Client: The target is a bacterial thioredoxin-like fold domain-containing protein: MKNNKIQNPKSKIQNSPSDGGDACHVMEEGEILNPHLTELPLHEAILYGDRVLTAKFSKRLSCAIKHLPIRLRFRYEHSTEAAIEAGIAKDPTLVLDGEIFLEGLVPAEEITEKFERWLAREDPKSS

The starting antibody Fv is: VH: EVQLVQSGAEVKKPGESLKISCKGSGYTFILASIGWVRQMPGKGLEWMGIILLYVSVARYSPSFQGQVTISADKSITTAYLQWSSLKASDTAMYYCARIGGSFSGDNLHWGQGTLVTVSS VL: DIVMTQTPLSSPVTLGQPASISCRSSQSLVDFYGDNELYWLQQRPGQPPRLLIYEASNRASGVPDRFSGSGAGTDFTLKISRVEAEDVGVYYCMQLVEDPFTFGGGTKVEIK

How does it sit?

Consultant: All structures and binding effects here come from computation, not measurement. With each chain numbered sequentially, VH Leu31 and Tyr54 rest against the target's Pro69 and Leu119, while CDR-H3 meets its His67. VL Phe32 and Tyr33 lie along the stretch around target Asn34, and VL Asp31, Asp35, Glu37 and Glu55 form salt bridges with target Lys66.

Client: What does VL V30S do?

Consultant: It is expected to reduce affinity. This CDR-L1 valine has no stable target contact, and serine only grazes target Lys5. VH Thr77 also loses contact with target Lys125, but these changes offer no clear explanation.

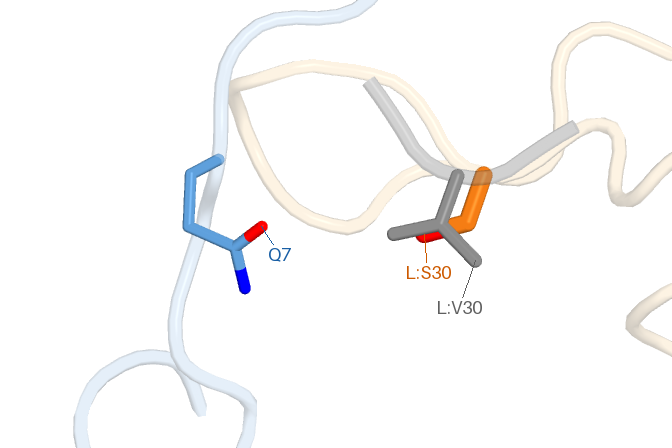
VL V30S is shown near target Gln7, with the old side chain gray, the new one orange and the target blue. In every panel, a dashed line is a polar contact in that particular model; the text follows the consensus of the predictions, so the two can differ.

Client: And VH L31N?

Consultant: That candidate is expected to reduce affinity sharply. The CDR-H1 leucine nestles against target Pro69, Glu116 and Leu119, whereas with asparagine the antibody cannot be placed reliably. A polar amide probably suits this largely nonpolar patch poorly.

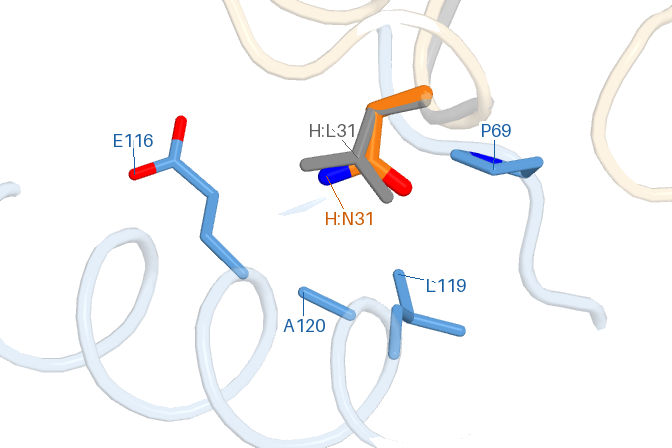
VH L31N is overlaid on the earlier pose beside target Pro69, Glu116 and Leu119.

Client: What about VH F103K, in CDR-H3?

Consultant: It is expected to enhance affinity greatly, and becomes the baseline. Phenylalanine lies against target Ala64, Ala108 and Thr112; lysine gives up those contacts and just brushes target His67. Meanwhile VH Ser104 takes over from VH Asn107 in hydrogen bonding to that histidine. The loop may settle more favorably, though the contacts alone don't account for so large a gain.

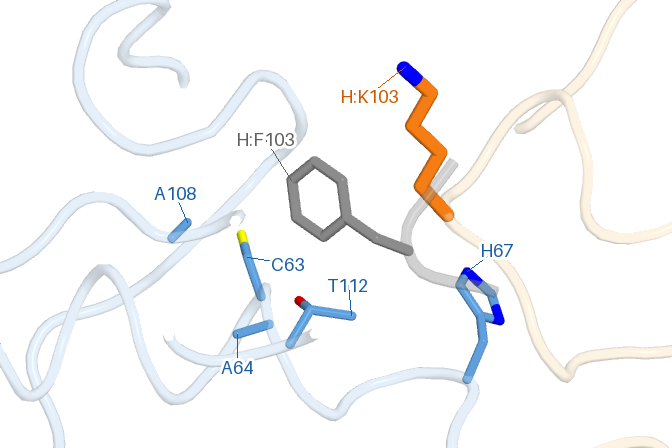
VH F103K appears with target Ala64, His67, Ala108 and Thr112.

Client: How does VL Y33W fare on that baseline?

Consultant: Affinity is expected to fall. Tryptophan keeps tyrosine's packing against target Ser62 and Lys66, but loses the hydrogen bond and packing with Asn34. VL Phe32 also leaves target Leu33, and VH Arg59 loses its hydrogen bond to the backbone of target His36. The bigger ring may fit CDR-L1 less comfortably.

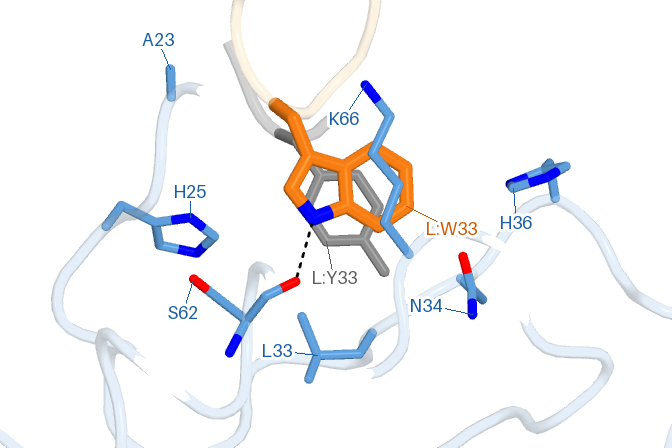
VL Y33W is shown among target Leu33, Asn34, Ser62 and Lys66.

Client: What happens with VH Y54T?

Consultant: A large reduction in affinity is expected. This CDR-H2 tyrosine touches target Leu40, Pro69 and Leu119, and hydrogen bonds to the Leu119 backbone. With threonine, no dependable binding arrangement emerges. It is probably too short to span the patch or reach that backbone.

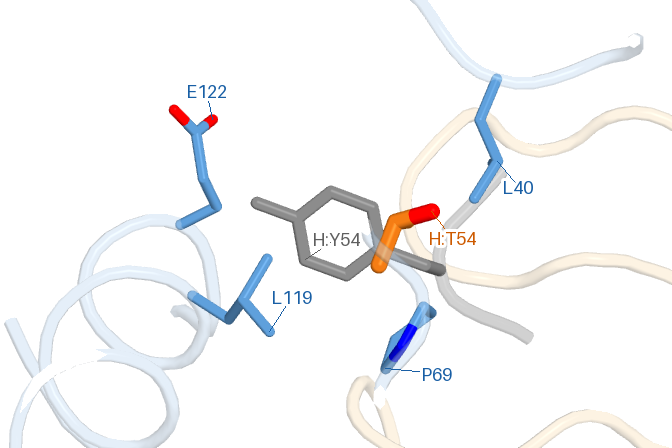
VH Y54T is drawn with target Leu40, Pro69 and Leu119.

Client: And VH I30R, in CDR-H1?

Consultant: The substitution is expected to reduce affinity. Isoleucine leans on target Asp123. Arginine keeps that contact, packs against target Ala120 and hydrogen bonds to its backbone, so the contacts don't explain the decline. Confining a long, charged side chain may cost more than it returns.

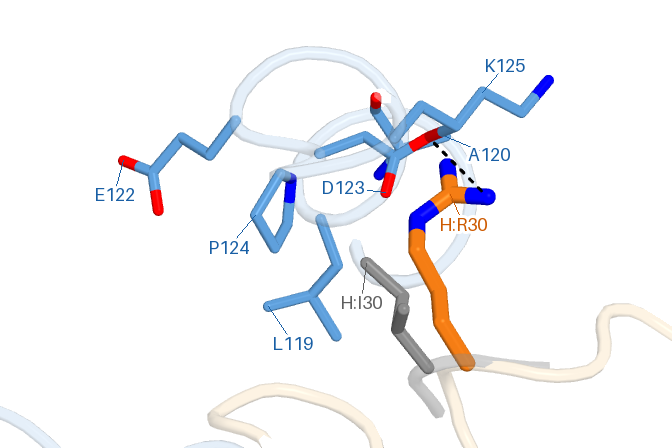
VH I30R appears beside target Ala120, Glu122 and Asp123.

Client: What about VH I30Y at the same position?

Consultant: This one is expected to reduce affinity severely. Tyrosine also adds target Ala120 to the Asp123 contact, but the antibody shifts on the target. Making room for the ring plausibly disturbs the fit elsewhere.

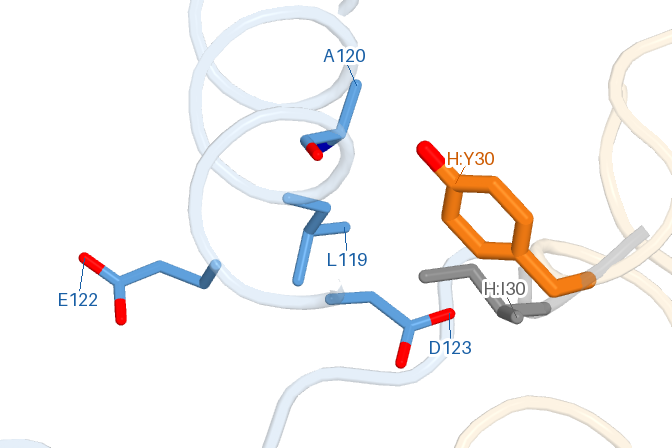
VH I30Y is shown with target Leu119, Ala120 and Asp123.

Client: Suppose VH L52I and VL Y33S come together?

Consultant: The pair is expected to enhance affinity, and both enter the baseline. At VH position 52, either residue only skims target Leu37 and Glu39. VL Ser33 gives up tyrosine's contacts with target Asn34, but stays against Ser62, hydrogen bonds to Lys66 and makes a backbone-to-backbone hydrogen bond with His25. Its neighbor VL Phe32 trades target Glu31 and Ile32 for Asn34, Ser62 and Lys66. The smaller residue may let CDR-L1 reseat, though neither substitution can be credited alone.

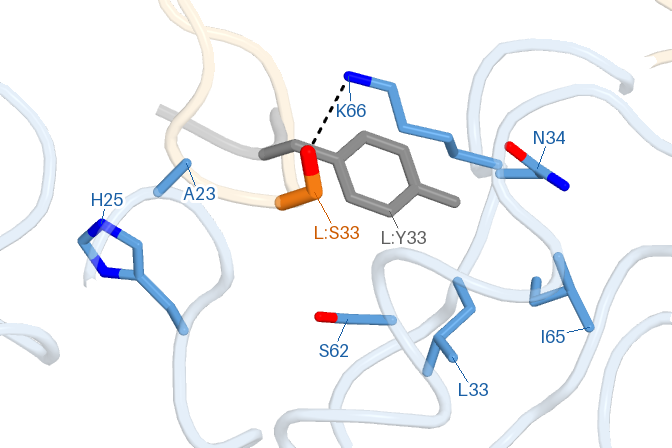
VL Y33S is drawn among target His25, Asn34, Ser62 and Lys66.

Client: What does VL D35L do?

Consultant: It is expected to enhance affinity, so it joins the baseline. This CDR-L1 position exchanges a salt bridge with target Lys66 for packing against target Ala23 and Cys63. Leucine suits those nonpolar neighbors, and the bridge is probably dispensable because other VL carboxylates still pair with the lysine. VL Ser33 now packs against that lysine too, and VL Glu55 gains a hydrogen bond to target His67.

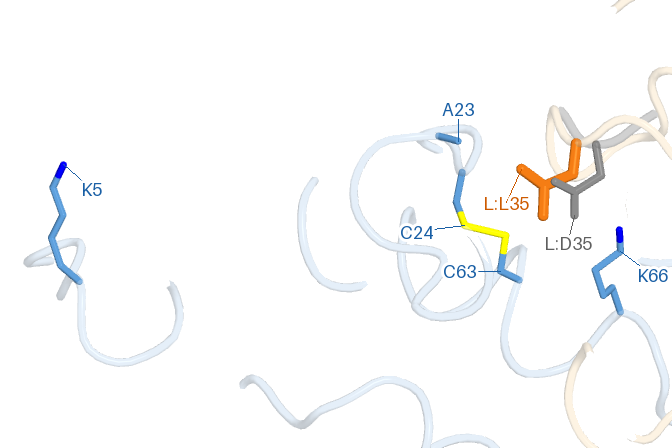
VL D35L appears with target Ala23, Cys63 and Lys66.

Client: And VH I30L with VL Y54H?

Consultant: Predicted affinity is about unchanged, and the baseline stays. Leucine meets target Asp123 as isoleucine does, consistent with their similar size and chemistry. VL position 54, in the framework, has no lasting target contact with either residue. VL Leu35 picks up target Lys66 without evident benefit.

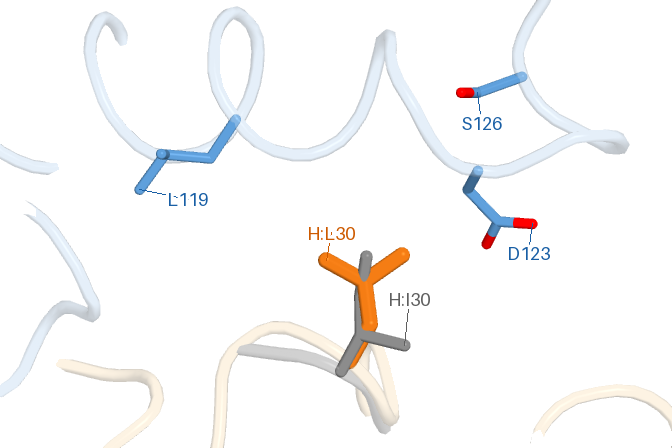
VH I30L is shown near target Leu119, Asp123 and Ser126.

Client: How about VH S104G?

Consultant: It is expected to leave affinity much the same, and isn't carried forward. Glycine loses serine's hydrogen bond to target His67, while VL Leu35 again reaches target Lys66. Either that bond contributes little or the new packing offsets its loss.

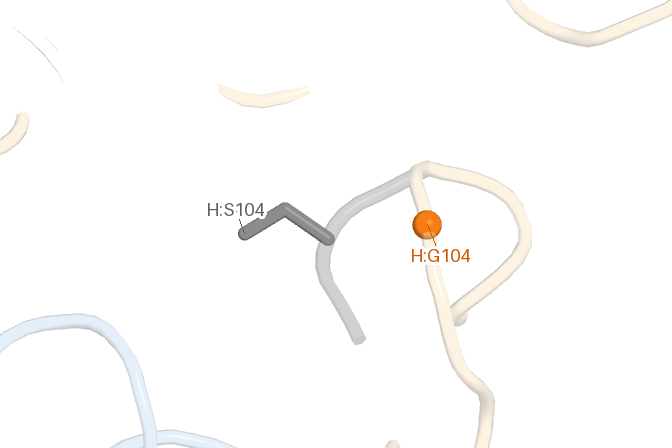
VH S104G is shown with the old binder overlaid on the new pose and no target residue near enough to draw.

Client: What of VH G100Y, in the same loop?

Consultant: Reduced affinity is expected. Glycine makes only glancing contact with target His67. Tyrosine packs against it, but the binding position shifts, suggesting that this part of CDR-H3 has little room for a ring.

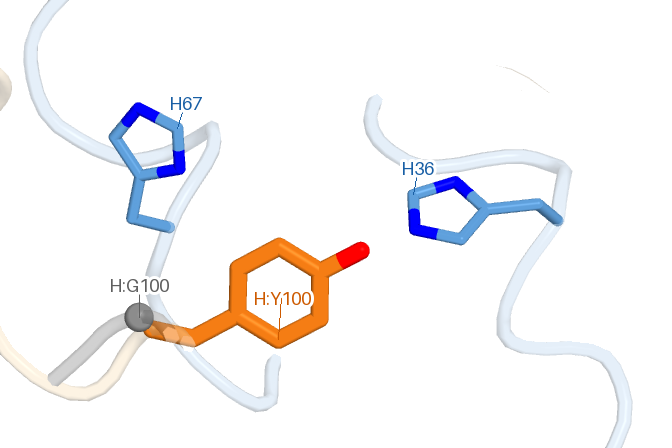
VH G100Y is drawn beside target His36 and His67.

Client: And VH N107S together with VL S33Y?

Consultant: That candidate is expected to reduce affinity greatly. In VH, serine retains little of asparagine's packing against target His67. The restored VL tyrosine hydrogen bonds to target Asn34 and packs broadly, but loses serine's hydrogen bonds to His25 and Lys66. The antibody shifts, and VL Phe32 returns to target Glu31 and Ile32, leaving Asn34, Ser62 and Lys66. This looks like a reversal of the CDR-L1 reseating, although either substitution could contribute.

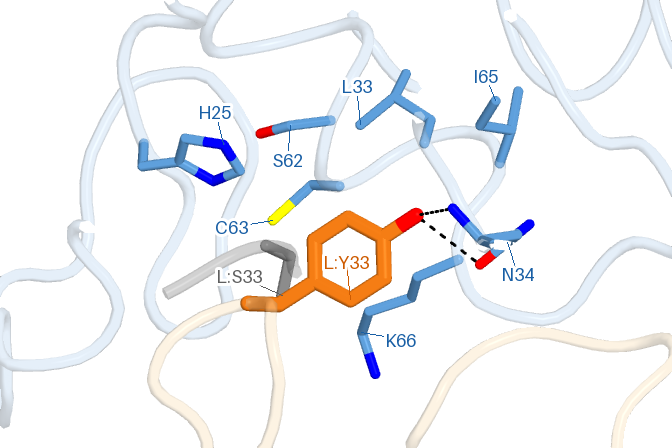
VL S33Y appears among target His25, Leu33, Asn34, Ser62 and Lys66.

Client: What does VL D31M do?

Consultant: Affinity is expected to drop steeply. Aspartate forms a salt bridge with target Lys66, whereas uncharged methionine finds no steady partner. The antibody moves, and VL Phe32 loses target Leu33, Asn34 and Ser62. This bridge probably helps hold CDR-L1 in place.

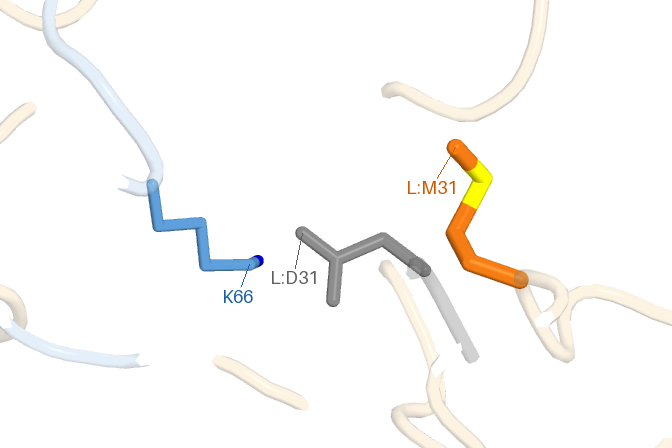
VL D31M is shown with target Lys66.

Client: Which design comes out best overall?

Consultant: The baseline carrying VH L52I and F103K with VL Y33S and D35L, whose predicted affinity is far above the starting design's: VH: EVQLVQSGAEVKKPGESLKISCKGSGYTFILASIGWVRQMPGKGLEWMGIIILYVSVARYSPSFQGQVTISADKSITTAYLQWSSLKASDTAMYYCARIGGSKSGDNLHWGQGTLVTVSS VL: DIVMTQTPLSSPVTLGQPASISCRSSQSLVDFSGLNELYWLQQRPGQPPRLLIYEASNRASGVPDRFSGSGAGTDFTLKISRVEAEDVGVYYCMQLVEDPFTFGGGTKVEIK

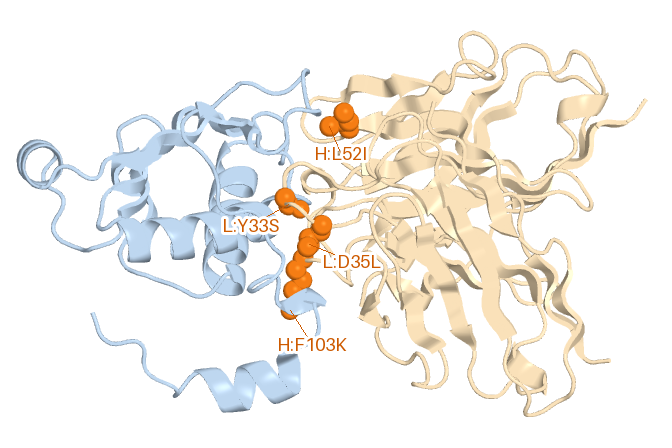
The final complex shows the target in pale blue, the binder in pale orange and the side chains that differ from the start as orange spheres.

Client: So what does this target want from a binder?

Consultant: The predictions favor nonpolar VH Leu31 and aromatic VH Tyr54 against the target's Pro69 and Leu119 patch, with an aliphatic residue at VH position 30. Around target Lys66, they favor acidic VL Asp31, accompanied by VL Glu37 and Glu55, which are not varied here. VL position 35 does better with leucine facing target Ala23 and Cys63. A small serine at VL position 33 appears preferred, though that evidence comes from paired substitutions. Near target His67, the predictions favor lysine over phenylalanine at VH position 103 and glycine over tyrosine at VH position 100.

They argue against short polar residues at VH positions 31 and 54, arginine or tyrosine at VH position 30, serine at VL position 30, tryptophan at VL position 33, and giving up the charge of VL Asp31.